The binder in this study covers a mostly helical surface on a DUF3102 domain-containing protein from Planktothrix sp. Hydrophobic side chains run along this surface, with charged and polar ones around them. The binder is a helical miniprotein of 87 residues.

Target sequence: AMLDNVAVAELTTASRKATSLANPFAVEGLDKDTFYGSLPPKKAGQLKDLELDTVQSVANDIKLKIKIGRNLIQAKKLLKHGEFVNWLKICFAWSEDTANNQMQLARAFENNPNIAKFKPT

Starting binder: MSEEAKEELFYEFAELMLKLTIVMEYMASKSEKARKIVRIAREFLSEVDPNDLEDLKEFFNIFLESMEEEDVEEVEEFRRRFRRRKQ

Modelled complex:
């Protein structure tokens, strides 16, 4: 009786191991739907919710970076060059090089007609 | 601009592009062409270094245009030109 129970457990374990080793999706270009389909439905659902939330957080991170650069461009228009450098140091402890980098990033995104499409739902 | 500032700009720009590929792939998840364009973009980002900053800026515009038009050939042609220059 004990040996029979052990033998059944060992066969079940070996079957799961063989299935894992013969993964039919172990090729280049893994597919997201295939990945989620390989998981228990409740776990896949939880991961899909986390995926959406993470993507929304990434989009917000991008938007905030662009907004910082936009604000710096606007502040530069309001100030003389020496005043702008002083304002950066006083308010943020930023170098002019740091601010210039942020402005360049924002300019690259502002000139793109697809920026308005940054809203995952 | 200092050498350190140029290198910092490259990594910040590349990071923003990677984040952009995440958002755009999610939004276009049903399109095989869009997925391929994102894959090509990520491959390009793995091949660039700070000396390629101007190529990275040019690719940014090509990538966004290709995603909008779902035109894989634009990113493929850019990748071929870039690789020839780098060999």
């Amino acid at each position: 009786a004990m040996l029979d129970n052990v033998a059944v457990a060992e066969l079940t374990t070996a079957s799961r191991k063989a299935t894992s080793l013969a993964n039919p999706f172990a090729v280049e270009g893994l597919d997201k739907d295939t990945f989620y389909g390989s998981l228990p439905p409740k776990k896949a659902g939880q991961l899909k919710d986390l995926e959406l939330d993470t993507v929304q957080s990434v989009a917000n991170d991008i938007k905030l970076k662009i907004k910082i650069g936009r604000n710096l461009i606007q502040a530069k228009k309001l100030l003389k060059h020496g005043e702008f450098v002083n304002w950066l140091k006083i308010c943020f402890a930023w170098s002019e090089d740091t601010a210039n980098n942020q402005m360049q990033l924002a300019r690259a995104f502002e000139n793109n007609p697809n920026i308005a499409k940054f809203k995952p739902t | 601009m200092s050498e350190e500032a140029k290198e910092e700009l490259f990594y910040e720009f590349a990071e923003l592009m990677l984040k952009l590929t995440i958002v755009m792939e999610y939004m276009a998840s049903k399109s095989e062409k869009a997925r391929k364009i994102v894959r090509i973009a990520r491959e390009f980002l793995s091949e660039v270094d700070p000396n390629d900053l101007e190529d990275l800026k040019e690719f940014f515009n090509i990538f966004l245009e290709s995603m909008e038009e779902e035109d894989v050939e634009e990113v493929e042609e850019f990748r071929r030109r870039f690789r020839r220059r780098k060999q």

All structures are computed, and each effect is judged from the predicted interface, with nothing measured in a lab. Every variant mutates the best binder so far, called the parent.

## Positions 8, 19 and 24

With leucine in place of both Glu8 and Lys19, and phenylalanine in place of Met24, the binder is predicted to bind worse. All these sites lie on its first helix. Leu8 only grazes the target's Asn101, as glutamate does, and Phe24 keeps methionine's contact with target Phe118. Leu19 still lies against the target's Val58 and Ile62, but cannot form lysine's salt bridge to Asp61. That loss is a plausible cause, though the mutations are not separated here.

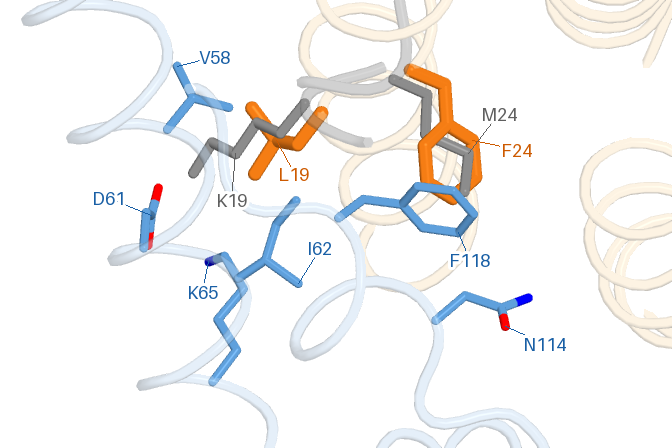
Leucine at 19 and phenylalanine at 24 near target Val58, Asp61, Ile62 and Phe118, with old side chains gray, new ones orange and target residues blue. Dashes in these pictures mark polar contacts in a single prediction; the text counts only contacts that most of the models share.

## Position 19

Threonine in place of Lys19 is strongly disfavored by the calculation, which finds no reliable way to place the binder. Lysine offers a long carbon chain to the target's Val58 and Ile62 and a positive tip to Asp61. Short, uncharged threonine is probably ill suited to both jobs.

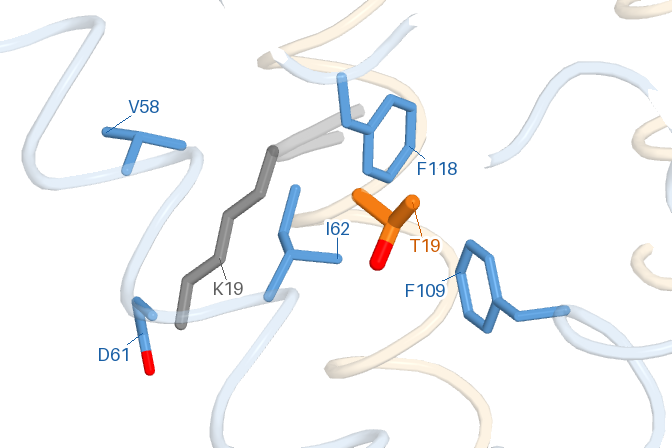
Threonine in place of Lys19, laid onto the parent's pose near target Val58, Asp61 and Ile62.

## Positions 9, 27 and 60

Valine in place of Leu9, phenylalanine in place of Met27 and tyrosine in place of Phe60 give much worse predicted binding. In the parent, Leu9 meets the target's Asn101 and Leu105, Met27 meets Lys117, Phe118 and Pro120, and Phe60, on the third helix, meets Ala108 and Phe109. The variant has no dependable pose, so the damage cannot be located.

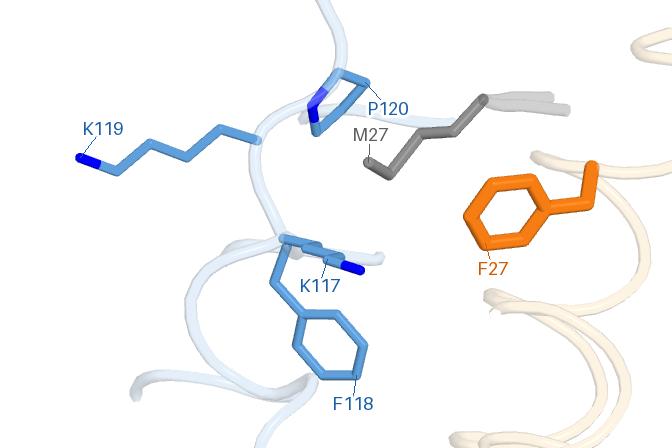
Phenylalanine in place of Met27, laid onto the parent's pose near target Lys117, Phe118 and Pro120.

## Positions 9, 16 and 19

The calculation heavily disfavors glutamine in place of Leu9, valine in place of Leu16 and methionine in place of Lys19. The binder shifts, and neither Gln9 nor Val16 holds steady contact, whereas the parent's Leu16 nestles among target Ile62, Lys65, Leu105 and Phe109. Met19 loses the salt bridge and only brushes target Ile62. Lost packing and lost charge may both contribute.

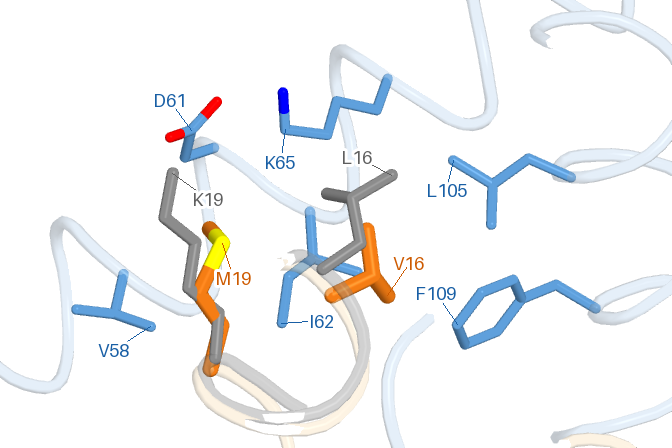
Methionine at 19 and valine at 16 near target Asp61, Ile62, Leu105 and Phe109, with the old binder laid onto the new pose.

## Position 17

Phenylalanine in place of Met17 is predicted to bind better, and this variant becomes the parent. Methionine has no lasting contact with the target, while the new ring lightly touches target Phe109. The binder also resettles: its Glu12 reaches target Leu105, its Phe13 reaches Phe109 and its Leu20 reaches Asn112, although some contacts from Met27 and the third helix disappear. The gain may owe more to this new seating than to the ring's own contact.

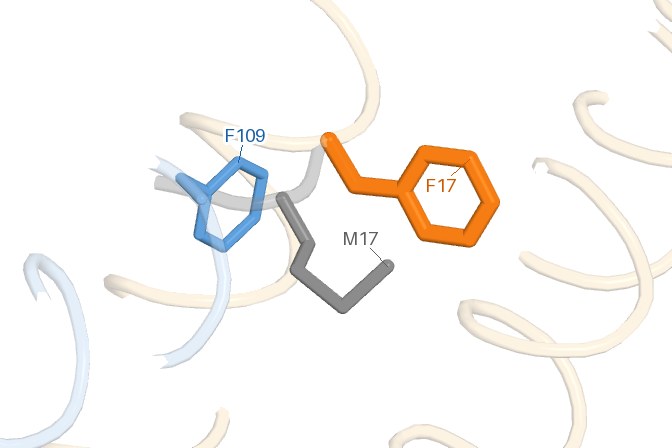
Phenylalanine in place of Met17 beside target Phe109.

## Positions 17, 27 and 42

Predicted binding falls sharply with glutamate in place of both Phe17 and Arg42, and phenylalanine in place of Met27. No convincing pose emerges. A carboxylate is a poor partner for the target's Phe109, but the variant also replaces the methionine lying against target Asn114, Lys117 and Phe118, and reverses a charge on the second helix. Any of these could matter.

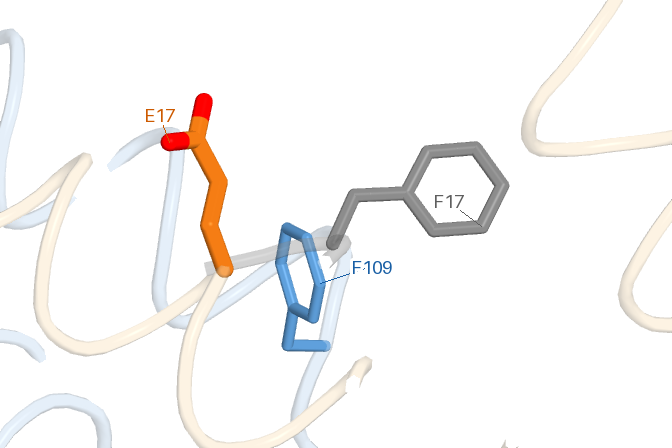
Glutamate in place of Phe17, laid onto the parent's pose beside target Phe109.

## Position 26

Valine in place of Tyr26 is disfavored by the calculation. The tyrosine spans the target's Glu51, Leu52, Val55 and Phe118. In a shifted pose, valine reaches only Val55 and Phe118, suggesting that it is too small to cover this patch.

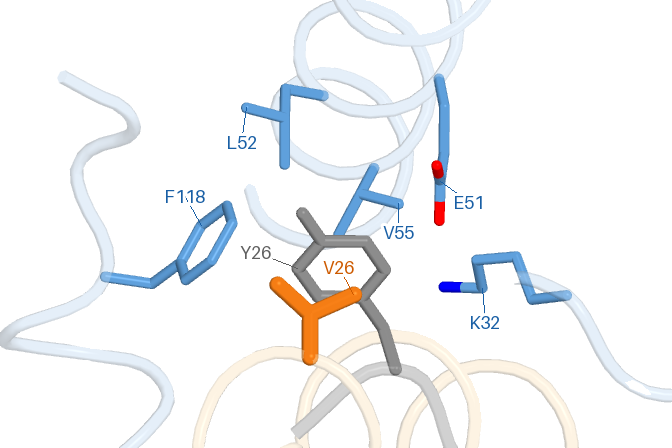
Valine in place of Tyr26 near target Glu51, Leu52, Val55 and Phe118.

## Positions 24, 26 and 43

A variant with isoleucine in place of Met24, histidine in place of Tyr26 and valine in place of Glu43 is predicted to bind far worse. As the binder moves, position 24 trades target Asn114 for Phe118, and Val43 finds target Phe25. His26 hydrogen-bonds to target Glu51 but loses tyrosine's contact with Phe118, which the binder's Val23 also leaves. The new contacts apparently do not make up for those lost.

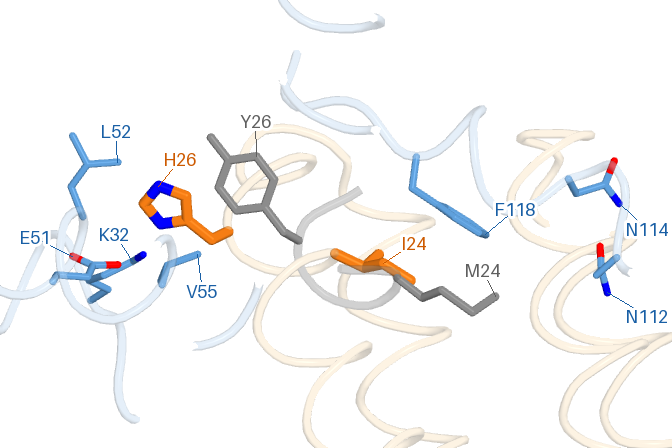
Histidine at 26 and isoleucine at 24 near target Glu51, Val55, Asn114 and Phe118.

## Positions 9, 22 and 27

Serine in place of Leu9, leucine in place of Ile22 and tryptophan in place of Met27 are together strongly disfavored. The model cannot settle on a pose. Ile22 only skims the target's Val55 in the parent, so shrinking Leu9 or enlarging Met27, both more involved in the interface, seems the likelier problem.

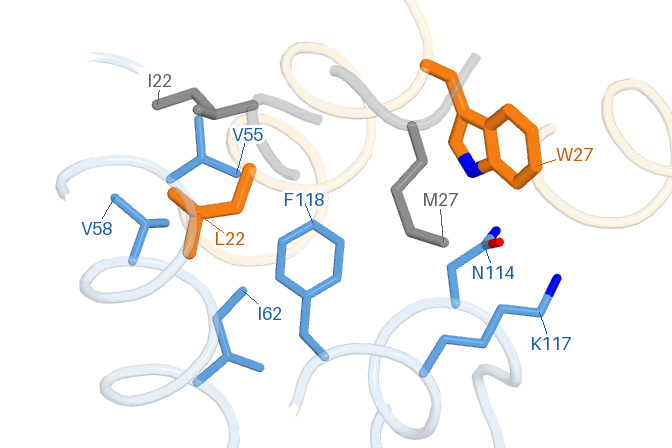
Tryptophan at 27 and leucine at 22, laid onto the parent's pose near target Val55, Lys117 and Phe118.

## Positions 11, 12 and 23

The binder is expected to bind much worse with asparagine in place of Tyr11, histidine in place of Glu12 and isoleucine in place of Val23. Asn11 hardly meets the target, and Ile23 keeps valine's partners, target Val58, Ala59 and Phe118. His12, however, gives up glutamate's salt bridge to target Lys65 and hydrogen bond to Gln102. The shifted pose also brings the binder's Lys19 near that same positive lysine. Disrupted charge pairing is a reasonable suspect.

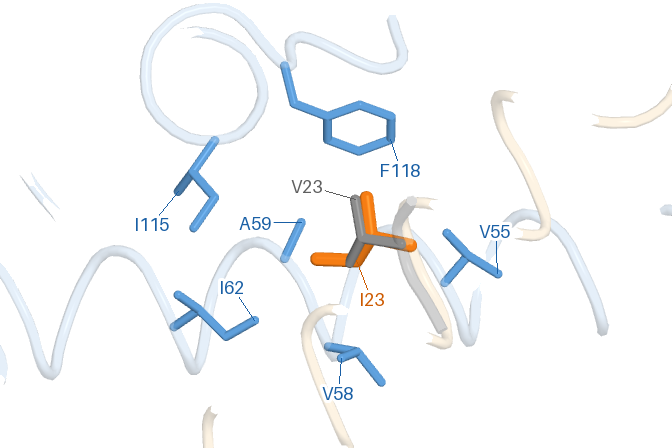
Isoleucine in place of Val23 near target Val58, Ala59 and Phe118.

## Position 26 again

Phenylalanine in place of Tyr26 leaves predicted binding about the same, and the parent keeps its tyrosine. Despite a shift in pose, the ring still covers the target's Glu51, Leu52, Val55 and Phe118. Read alongside valine, this suggests that the ring matters and the hydroxyl is dispensable.

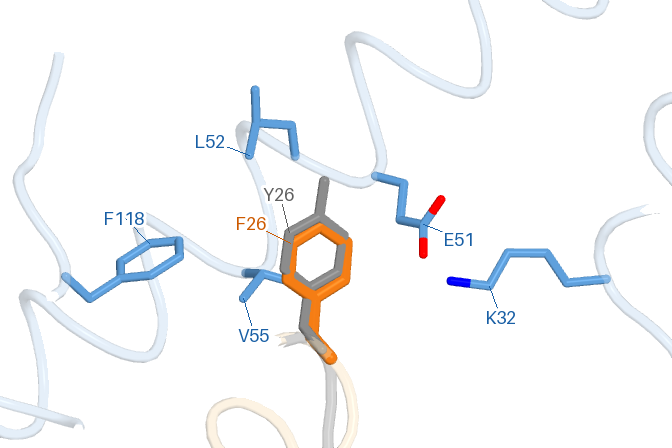
Phenylalanine in place of Tyr26 near target Glu51, Leu52, Val55 and Phe118.

## Positions 1, 7 and 24

The calculation favors glutamine in place of Met1, arginine in place of Glu7 and leucine in place of Met24, and all three are carried forward. Gln1 grazes target Asp97 instead of Asn101 and Gln104, position 7 still has no stable contact, and Leu24 rests on target Asn114 as methionine does. A shift in pose returns the binder's Leu64 to target Asn112. These contacts do not clearly explain the gain or single out a mutation.

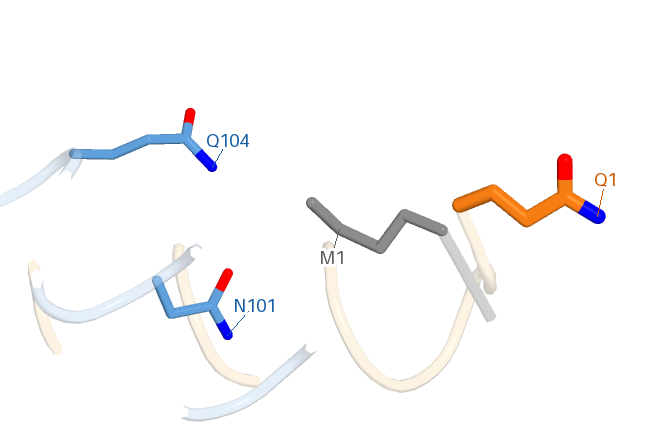
Glutamine in place of Met1, with target Asn101 and Gln104.

## Position 24

With glutamate in place of Leu24, predicted binding drops steeply. The residue no longer holds the target's Asn114, and the binder moves so that its Leu20 and Leu64 both leave target Asn112. A charged group, which prefers water, probably sits badly where leucine can pack.

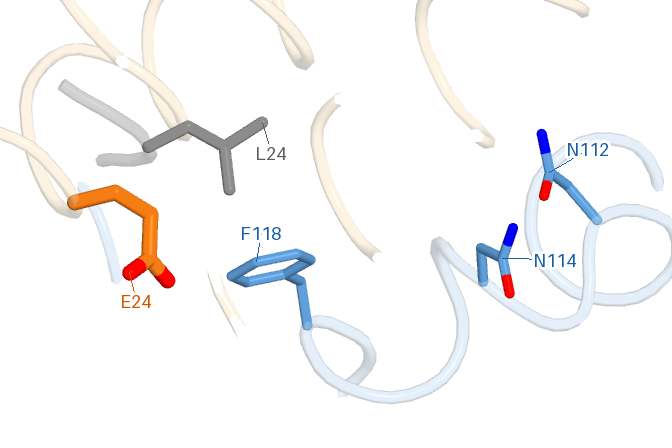
Glutamate in place of Leu24 near target Asn112, Asn114 and Phe118.

## Position 16

Phenylalanine in place of Leu16 is heavily disfavored. The ring keeps the target's Ile62 and Phe109 but exchanges Lys65 for Ile66. The binder is displaced, and the contacts that its Glu12, Phe13 and Leu20 gained with Phe17 are all lost. This site seems to have little room for a rigid ring.

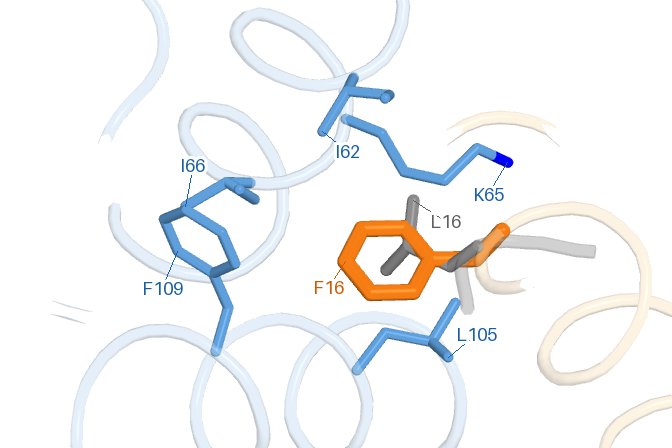
Phenylalanine in place of Leu16 among target Ile62, Lys65, Ile66 and Phe109.

## Position 13

Tryptophan in place of Phe13 is predicted to bind far worse. Phenylalanine lies across the target's Leu105, Ala108 and Phe109. Tryptophan keeps Leu105 but turns to Gln104 and Asn101, hydrogen-bonding to the latter, while the binder's Ala5 loses its backbone hydrogen bond to that asparagine. The larger ring appears to fit the hydrophobic patch poorly.

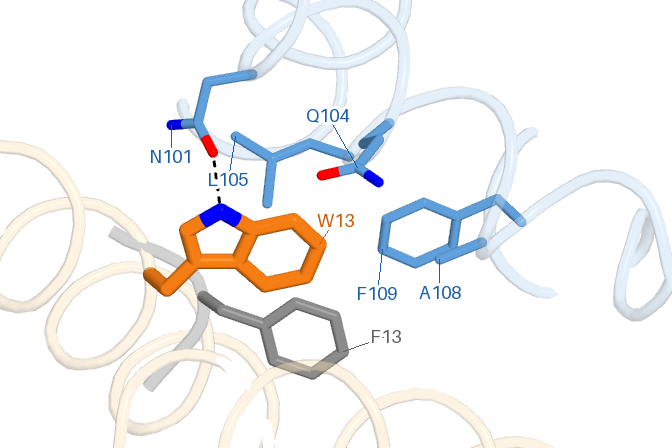
Tryptophan in place of Phe13 near target Asn101, Gln104, Leu105, Ala108 and Phe109.

## Position 19 again

The calculation comes out strongly against tyrosine in place of Lys19. The ring still contacts the target's Val58 and Ile62, but the salt bridge to Asp61 is gone, and the shifted binder loses the hydrogen bond from its Glu12 to target Gln102. Every replacement tried here removes the positive charge, which suggests that packing alone is insufficient.

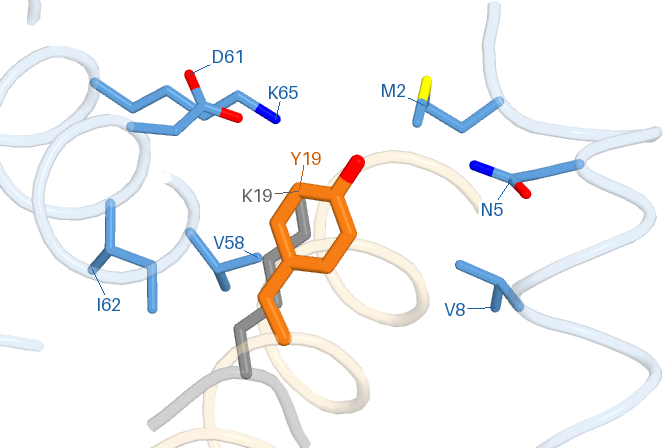
Tyrosine in place of Lys19 near target Val58, Asp61 and Ile62.

## Position 42

Proline in place of Arg42 makes predicted binding much worse. No trustworthy pose remains, even though the arginine has no consistent target contact to lose. Proline cannot donate a backbone hydrogen bond, so it may disrupt the binder's second helix and the fold supporting the interface.

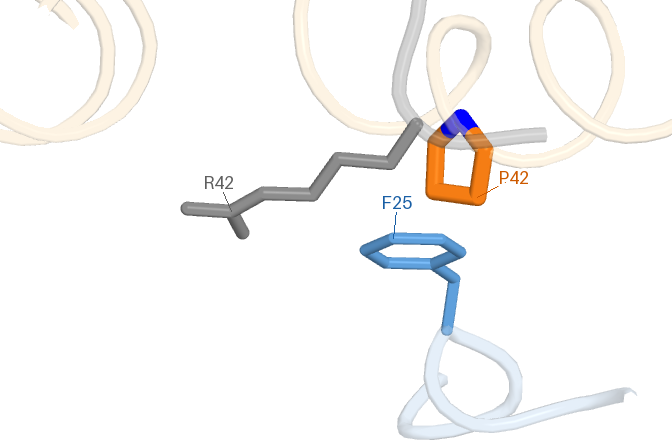
Proline in place of Arg42, laid onto the parent's pose, with target Phe25.

## Positions 11, 13 and 60

The calculation is essentially indifferent to arginine in place of Tyr11 combined with tyrosine in place of both Phe13 and Phe60, so the parent stays. Position 11 remains free of steady contact. Tyr13 keeps the target's Leu105, Ala108 and Phe109, and Tyr60 keeps Phe109. In the shifted pose, the binder's Ser31 and Ala34 reach target Phe118 as Met27 leaves it. Both hydroxyls seem tolerated, at least in this combination.

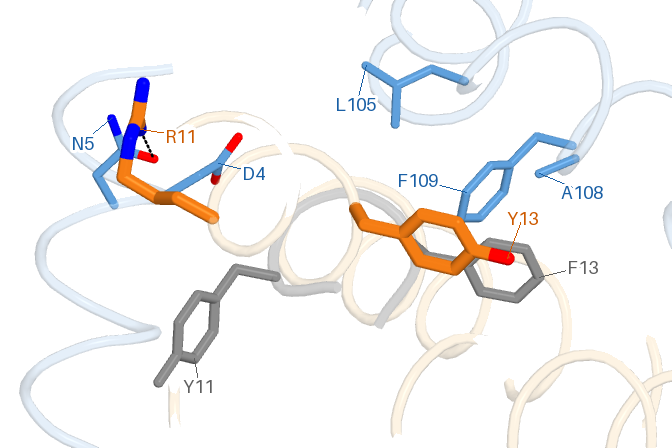
Tyrosine at 13 and arginine at 11, with target Asp4, Asn5, Leu105, Ala108 and Phe109.

## What the target wants

The best design overall carries Gln1, Arg7, Phe17 and Leu24. It is predicted to bind far better than the starting binder, and its modelled interface is confident.

Final binder: QSEEAKRELFYEFAELFLKLTIVLEYMASKSEKARKIVRIAREFLSEVDPNDLEDLKEFFNIFLESMEEEDVEEVEEFRRRFRRRKQ

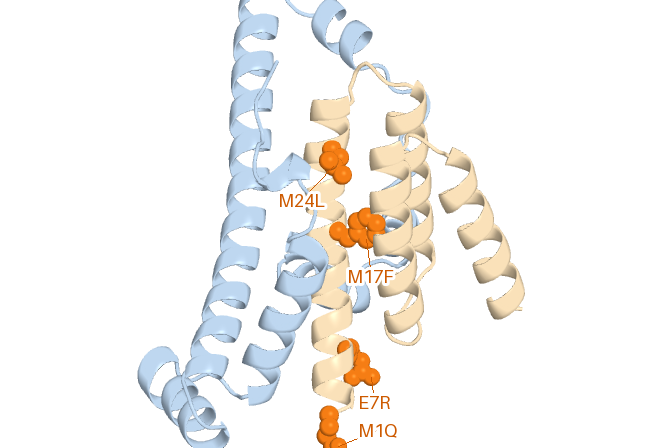
The whole final complex, with the target pale blue, the binder pale orange and side chains that differ from the start as orange spheres.

The predictions favor a first helix that lays well-fitted hydrophobic side chains along the target. Around the target's Ile62, Leu105 and Phe109, that means leucine at 16, a phenylalanine-sized ring at 13 and phenylalanine at 17, supported by the binder's Leu20 and Phe60. Further along, position 26 suits phenylalanine or tyrosine, and position 24 an uncharged residue such as leucine. The binder's Leu9 and Met27 look worth keeping, although they are only ever changed alongside other residues.

The calculation also favors complementary charges beside this packing: the binder's Lys19 against target Asp61 and, on less direct evidence, its Glu12 against target Lys65. The changes to avoid are extra bulk like phenylalanine at 16 or tryptophan at 13, a small side chain at 26, a negative charge at 24, loss of the positive charge at 19, and proline at 42 in the supporting helix.